Designing a minibinder against a universal stress protein

The target is a universal stress protein from Arthrobacter: MDKPDAPRPSMGPVLVGVIPGQRAAVVRRAAELAAGLGTDLACVHVDPSIYEQVLPDGSMVLLPIDPDGDYSYVERTAQQIRANLSEALSGRGVVWSFRTLTGEPARALSEAADSISASMIVVGTREPGIAHALEEIIVGSVAVHLAHHQHRPVVVVPIDPRPFNEHR

The starting minibinder, which serves as the first baseline: GAEEFLAALRDRGYLEDDAPVTVVEIDGLEYLIPRIDDLAVTFVNLDGRWTPIKVEPAEAYENSPTNQELTRFIVRPYAEDAAR

Here is the predicted structure of the unmutated complex.
């Protein structure tokens, strides 16, 4: 099987923001984009309830901001997301990674994208449909926030659009 | 259509009357890239619904061949989905 055509000038990895219970369509679209560019997929989850402590040997740990916080929750959430990613990406031939980030989602995603020289940032949307999705995208979405603080394209993957009148 | 959608954006105050709009067609799929304030927002028509799929700074879209080229990769899966 021949490799795809040579990628355009060196494109960085595709970075995708992921959350627990996210529909597989988001990461699958991101993986498809990464494959088309001939690059890797970097999956990141931003958790604002934790922070990163860099240890003297250069390694890092994730600690709850609340000193009484449940350390096992952080690990369980990460394990859940990894399992979901493994299942969603199985058999797709993309090289992918996963890590948890701290802080405000748009800032953390922007900084992560900078650190790996990502070609694009992929996020999912909460609401299908033109009228509602338009307001969410334009007025206060993570995607708009990212576009105001960094230069990469922000790809928005619609998740399971609801047909007009299906709901309710 | 596209003209009705753009008129709706103007009526809601998202799109200035004289704001640039790039219209692109690839493999039978229409894309609209209106400049909404300082952003370039890419919409594709999915089953009669104009859906935003990409946001970037308008200046980056206008001045970066890389951002313009990435549009092909970002929209190509939707063209393939529409062809099925």
């Amino acid at each position: 099987m021949d490799k795809p055509d040579a990628p355009r000038p060196s494109m960085g990895p595709v970075l995708v923001g992921v959350i627990p219970g996210q529909r597989a369509a988001v990461v699958r679209r991101a993986a498809e984009l990464a494959a088309g560019l001939g690059t890797d997929l970097a999956c990141v989850h931003v958790d604002p309830s934790i922070y990163e402590q860099v240890l003297p040997d250069g390694s890092m740990v994730l600690l709850p901001i609340d000193p009484d916080g449940d350390y096992s929750y952080v690990e369980r959430t990460a394990q859940q997301i990894r399992a979901n990613l493994s299942e969603a990406l199985s058999g797709r031939g993309v090289v992918w990674s996963f890590r948890t980030l701290t802080g405000e989602p748009a800032r953390a995603l922007s900084e992560a994208a900078d650190s790996i020289s990502a070609s694009m940032i992929v996020v999912g949307t909460r609401e299908p449909g033109i009228a509602h999705a338009l307001e969410e995208i334009i007025v206060g979405s993570v995607a708009v926030h990212l576009a105001h603080h960094q230069h990469r394209p922000v790809v928005v993957v619609p998740i399971d659009p609801r047909p007009f009148n299906e709901h309710r | 259509g596209a003209e009705e959608f753009l008129a709706a954006l103007r009526d809601r105050g998202y799109l200035e009357d004289d704001a640039p709009v790039t219209v692109v067609e690839i493999d039978g799929l229409e894309y609209l890239i209106p400049r909404i304030d300082d952003l370039a927002v890419t919409f594709v028509n999915l089953d009669g619904r104009w859906t935003p799929i990409k946001v970037e700074p308008a200046e980056a879209y206008e001045n970066s061949p890389t951002n313009q080229e990435l549009t092909r990769f970002i929209v190509r899966p939707y063209a393939e989905d529409a062809a099925r």

All structures and binding outcomes described here are computed predictions, not laboratory measurements.

1. What does E56I do in the binder's fourth strand? E56 only grazes target A147, R152 and P153. The variant scores far below the baseline and is dropped. It cannot be placed reliably on the target, and the glutamate's faint contacts do not explain so large an effect.

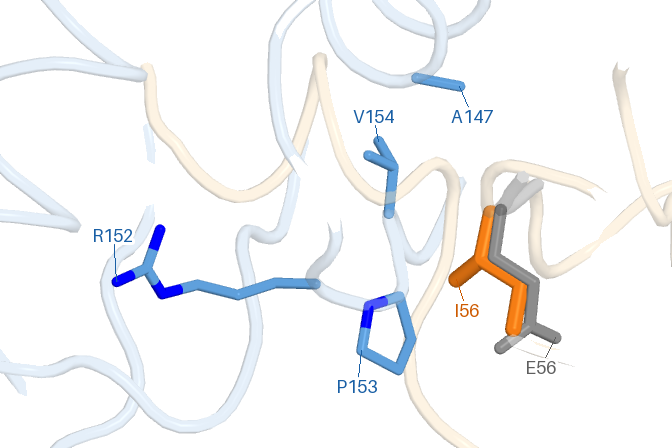
E56I overlaid on the earlier pose near target A147, R152, P153 and V154, with the old side chain gray, the new one orange and target residues blue. Each close-up shows one of several predicted models, with close polar atoms joined by dashes; the discussion ignores those that don't recur across predictions.

2. How do Y14F and E69D fare together? Binder Y14, in a loop, rests against target L134 and I138, while E69, in the binder's third helix, forms a salt bridge with target R8. The pair is predicted to diminish binding sharply and is not kept. No dependable binding arrangement emerges. Losing the tyrosine hydroxyl or shortening the acid's reach could be responsible, but this round cannot separate them.

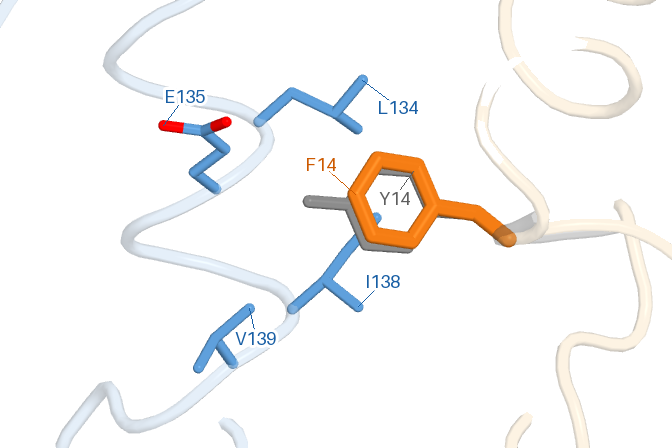
Y14F overlaid on the earlier pose, with target L134, E135, I138 and V139.

3. What happens with L70D and F73E in the third helix? Binder L70 contacts target M11, L37 and P153, and binder F73 lies against target R8, G36 and L37. These substitutions are predicted to destabilize the complex severely, so the baseline stands. The binder's placement becomes uncertain, probably because acids are costly to strip of water and bury against a mostly nonpolar patch.

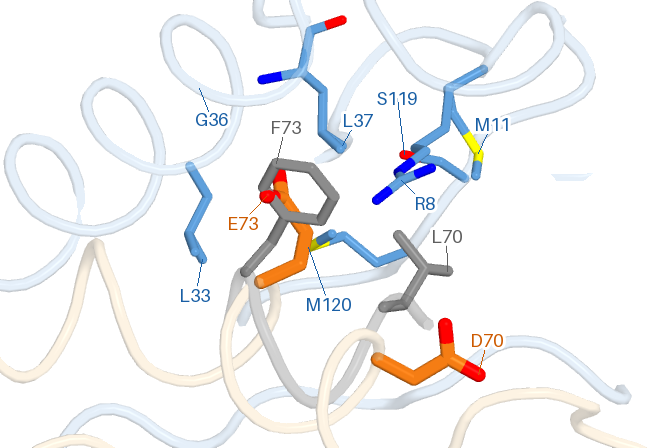
L70D and F73E overlaid on the earlier pose, with target residues including R8, M11, G36 and L37.

4. Does R49H make a difference? R49, in the binder's fourth strand, has only glancing contact with target G129, I130 and P161. The substitution is predicted to be neutral and is not adopted. Histidine makes no lasting contact with the target, which suggests that the long, charged arginine contributes little here.

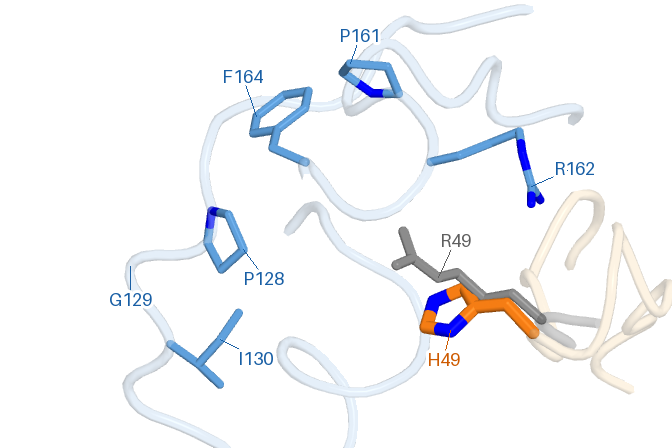
R49H beside target P128, G129, I130, P161, R162 and F164.

5. What follows from N67P in the third helix? Binder N67 hydrogen-bonds to the backbone of target H151 and sits against target P153. Proline is predicted to be strongly deleterious, and asparagine stays. The variant has no well-defined position on the target. Proline cannot replace the amide's hydrogen bond and can also distort a helix, so either effect may contribute.

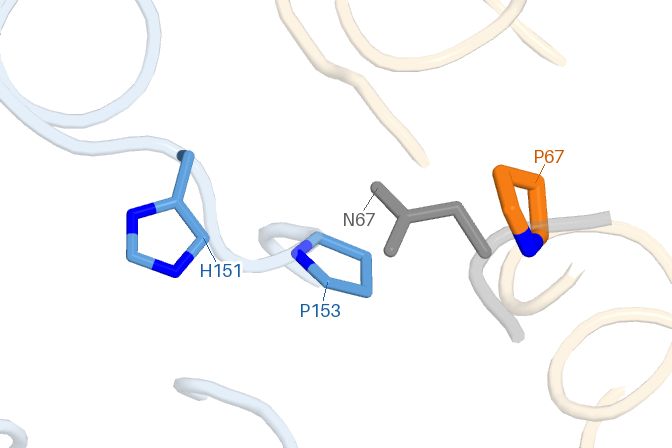
N67P with target H151 and P153.

6. What is the effect of L39F with D81L? L39, in the binder's third strand, touches target V144, A147 and H148, and D81, in its third helix, forms a salt bridge with target R29. The variant scores below the baseline and is set aside. F39 keeps the same partners, but L81 has no steady contact. Hydrogen bonds from binder D38 to target H148 and from binder Y78 to target R29 also vanish, although binder L70 gains target S119. The lost polar contacts are a plausible cause, with neither substitution tested alone.

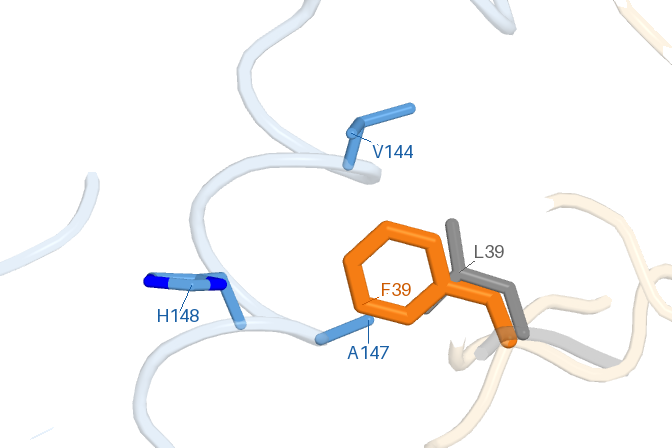
L39F with target V144, A147 and H148.

7. How does the complex respond to V55S and E80A? V55, in the binder's fourth strand, touches target A147 and pairs with target V154 through a backbone hydrogen bond. Binder E80, in the third helix, has no regular target partner. Predicted binding falls steeply, and both substitutions are discarded. No reliable complex is modelled. A small polar serine in place of a nonpolar, strand-favoring valine is the likelier cause, though E80A cannot be excluded.

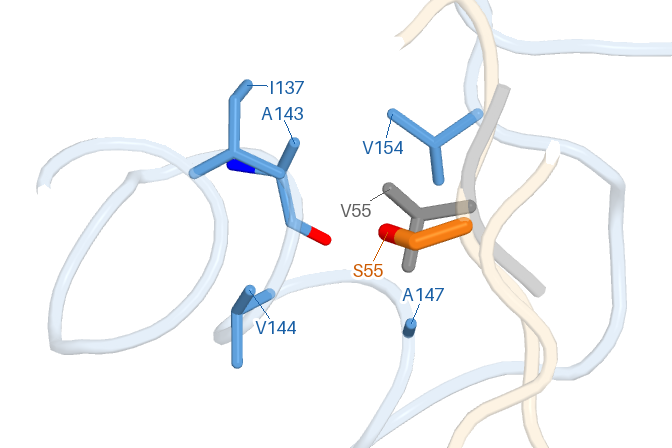
V55S overlaid on the earlier pose, with target I137, A143, V144, A147 and V154.

8. What comes of E56D combined with E69R? Binder E56 lightly brushes target A147, R152 and P153, and binder E69 pairs with the positive charge of target R8. The combination is predicted to be deleterious and is not retained. D56 remains at the margin of the interface, while R69 holds no target contact, plausibly because two arginines repel. Binder P57 also loses target H151, and binder N67 loses both its hydrogen bond to that residue and its contact with target P153.

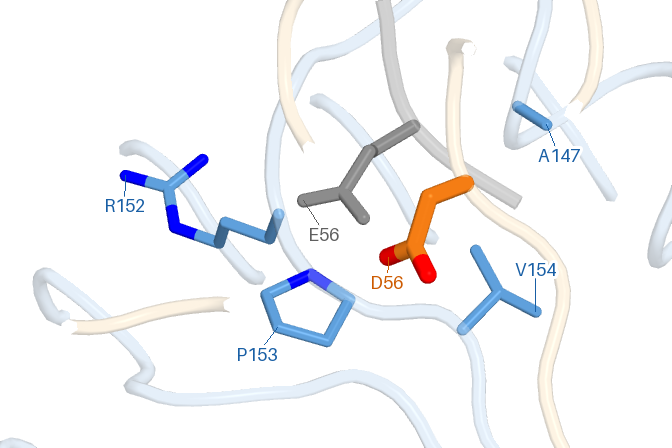
E56D with target A147, R152, P153 and V154.

9. What if V55S is paired with F73M? Binder V55 meets target A147 and the backbone of V154, while binder F73 covers target R8, G36 and L37. The result scores far below the baseline, which is unchanged. Again the binder cannot be placed with confidence. Both serine variants fare badly, strengthening the suspicion that position 55 needs a nonpolar side chain, although losing the aromatic ring may also matter.

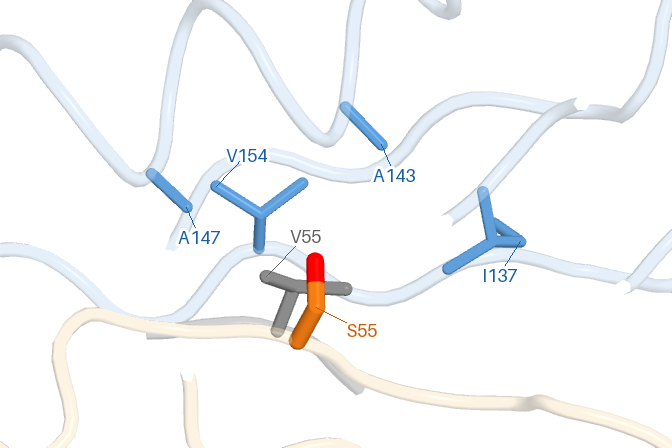
V55S with target I137, A143, A147 and V154.

10. How do D38S and D81N, which each remove a negative charge, affect the design? Binder D38, in a loop, hydrogen-bonds to target H148, and binder D81 makes the salt bridge to target R29. Together they are predicted to destabilize the complex greatly and are rejected. S38 and N81 hardly reach those partners, the binder shifts, and its Y14 loses target I138. One or both acids probably help hold the binder in position.

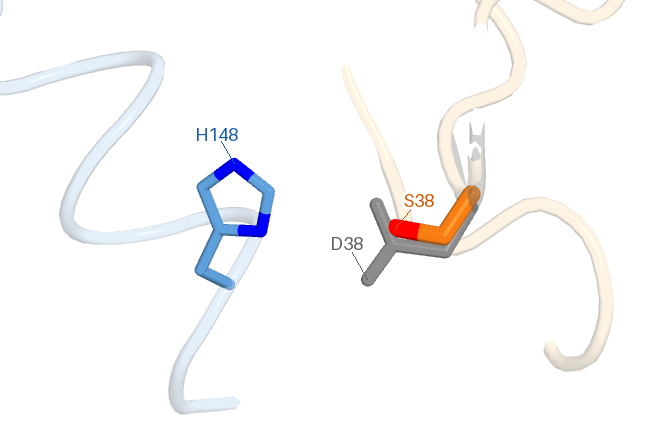
D38S with target H148.

11. What do R12N and L46Y bring? R12, in the binder's first helix, just skims target L134, and L46, in its third strand, has no consistent target contact. The pair is predicted to be beneficial, and both substitutions enter the baseline. N12 still only skims target L134, and Y46 finds no steady partner in this model. The contacts do not explain the gain, and neither substitution can be credited alone.

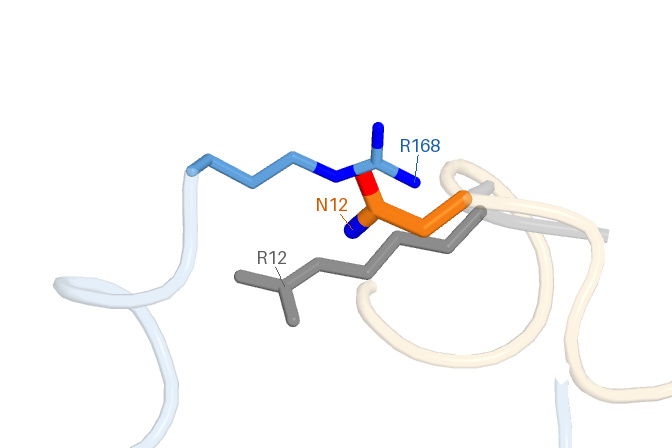
R12N with the old binder overlaid on the new pose, alongside target R168.

12. How do the nonpolar swaps L70V and F73M compare with this baseline? Binder L70 now touches target L37, S119 and P153, and binder F73 touches target G36 and L37. The variant scores far below it and is dropped. V70 contacts target M120 and P153 but not L37, while M73 keeps the phenylalanine's partners. Binder I74 trades target M120 and P153 for L33, binder Y14 loses target I138, and binder E69 gains a salt bridge to target R8. Side-chain size and shape seem to matter here as well as hydrophobicity.

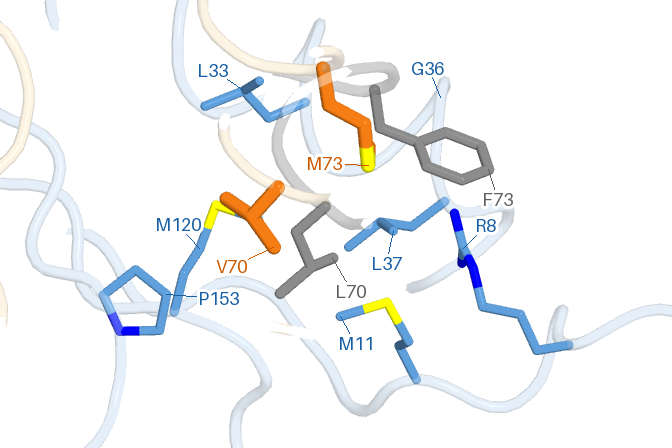
L70V and F73M with target R8, M11, L33, G36, L37, M120 and P153.

13. Does P34A in the binder's second strand change anything? P34 has no persistent contact with the target. The substitution is predicted to boost binding and is carried forward. A34 makes no steady contact either, but binder F43 now reaches target I137, binder E56 settles against target P153, and binder A60 meets target H151, while binder Y14 loses target I138. The benefit is probably indirect: removing proline's backbone constraint may let the binder's sheet adjust to the target.

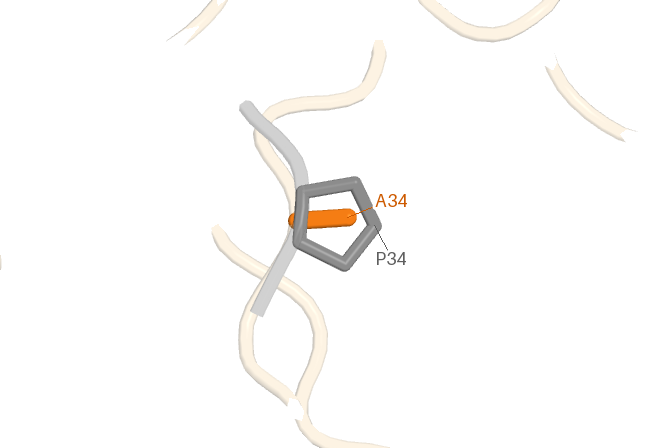
P34A with the old binder overlaid on the new pose, and no target residue near enough to draw.

14. What does Y46I do? In the current baseline, binder Y46 lies against target F164. Isoleucine is predicted to diminish binding, so tyrosine remains. I46 has no stable target contact. Binder F43 loses target I137 and binder I74 loses target P153, though binder Y14 regains target I138. An aromatic ring may offer reach that isoleucine and the original leucine lack, although the contact with target F164 was not steady when tyrosine first appeared.

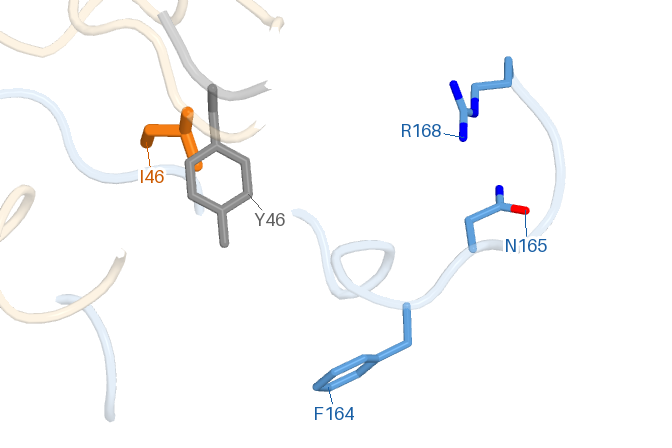
Y46I with target F164, N165 and R168.

15. Where do D38H and P52K leave the design? Binder D38 hydrogen-bonds to target H148, and binder P52, in the fourth strand, nestles against target P128 and V139. The pair is predicted to be highly deleterious and is not kept. The model gives no trustworthy placement. Lysine would bring a long, charged side chain into a nonpolar spot, and histidine may not reproduce the aspartate's hydrogen bond, but their shares are unknown.

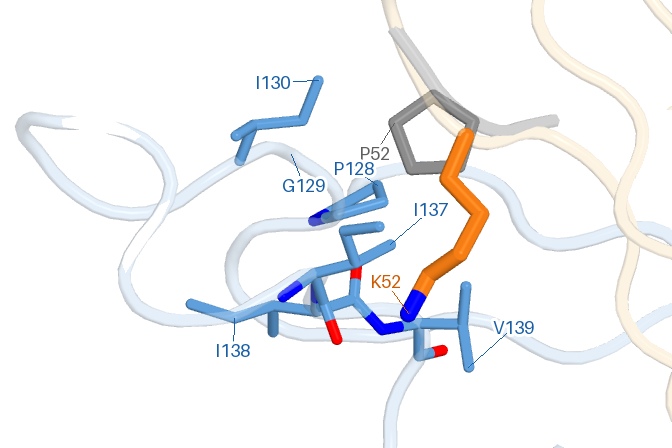
P52K overlaid on the earlier pose, with target P128, G129, I130, I137, I138 and V139.

16. What happens with V55A alone? Binder V55 now contacts target A143, A147 and V154, and shares a backbone hydrogen bond with the last of these. Alanine scores far below the baseline, and valine is retained. The backbone bond survives, but the side-chain packing disappears. Other contacts rearrange, with binder P52 moving from target V139 to I137 and binder Y14 and I74 losing target I137 and P153, respectively. Together with the serine variants, this suggests that strand pairing needs the support of nonpolar bulk at this position.

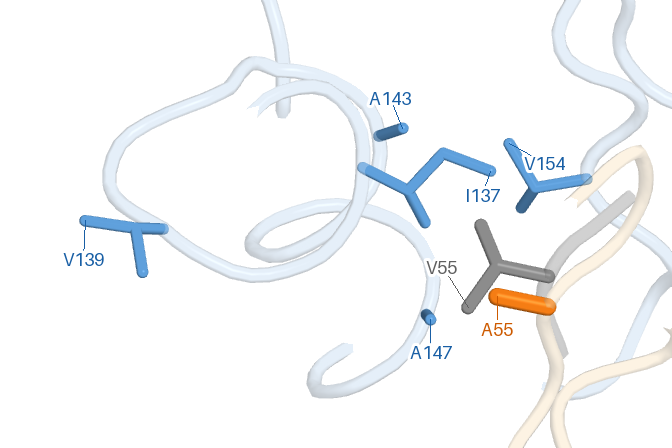
V55A with target I137, V139, A143, A147 and V154.

17. How do R49E and K54V in the fourth strand fare? Binder R49 now touches target H167, and binder K54 lies along target P153. The variant scores about level with the baseline and is not adopted. E49 has no steady contact, while V54 still meets target P153. The binder shifts, gaining contacts with target L33, I138 and V144 and losing some with target I137 and A147. These changes may offset each other, and neither positive charge appears essential.

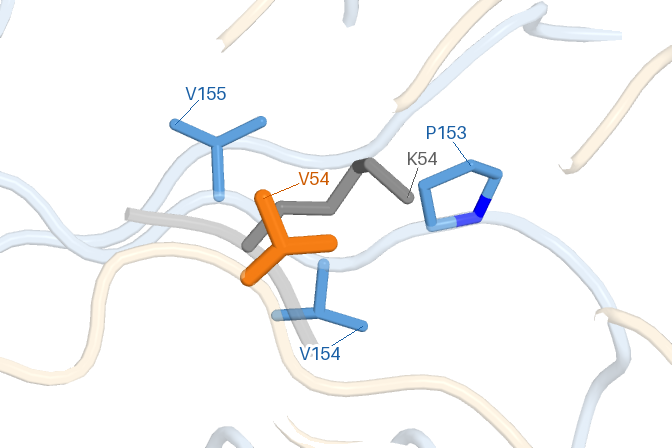
K54V with target P153, V154 and V155.

18. What is the effect of L70I, which exchanges one isomer for another? Binder L70 sits among target M11, L37 and P153. The substitution is predicted to destabilize the complex, so leucine stays. I70 keeps target M11 and P153 but loses L37, and binder I74 loses target P153. Like valine, isoleucine branches close to the backbone, which probably suits both this patch and the helix less well.

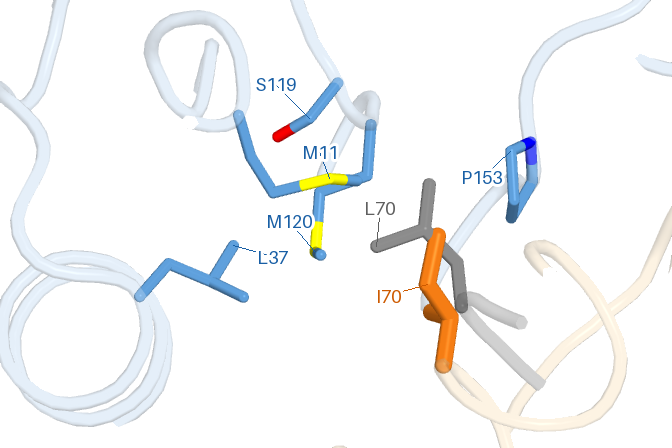
L70I with target M11, L37, S119, M120 and P153.

The best design overall comes from round 13, carries R12N, P34A and L46Y, and scores far above the starting minibinder: GAEEFLAALRDNGYLEDDAPVTVVEIDGLEYLIARIDDLAVTFVNYDGRWTPIKVEPAEAYENSPTNQELTRFIVRPYAEDAAR

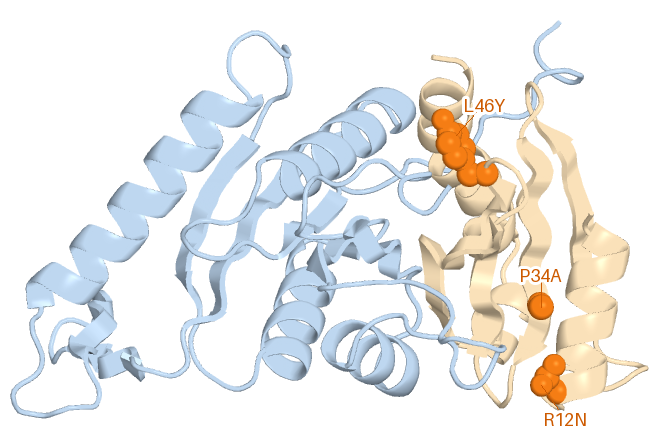
The whole final complex, with the target pale blue, the binder pale orange and side chains that differ from the start as orange spheres.

The predictions favor a binder that pairs a strand with the target and surrounds it with well-fitted nonpolar side chains. Binder I53 and V55 make backbone hydrogen bonds to target V156 and V154, and valine's bulk at position 55 is preferred against target A143 and A147. Nearby, binder Y14, F43 and P52 cover a largely nonpolar target loop that includes P128, I130, L134, I137 and V139. On the binder's third helix, L70, F73 and I74 cover the patch around target M11, L37, M120 and P153. Leucine is the best residue tried at 70, while the case for phenylalanine at 73 rests on paired substitutions.

Around this core, the predictions favor keeping the binder's polar contacts: N67 with the backbone of target H151, D38 with target H148, Y78 and D81 with target R29, and E69 beside target R8. Of these, only N67 is changed alone, and Y78 is untested. Alanine is preferred to proline at binder position 34 and tyrosine to isoleucine at 46, while 49 and 54 tolerate the substitutions tried. The binder changes to avoid are small or polar residues at 55, isoleucine at 56, proline at 67, branching close to the backbone at 70, and combinations that put charges on the nonpolar patches or remove the acids facing target R8, R29 and H148.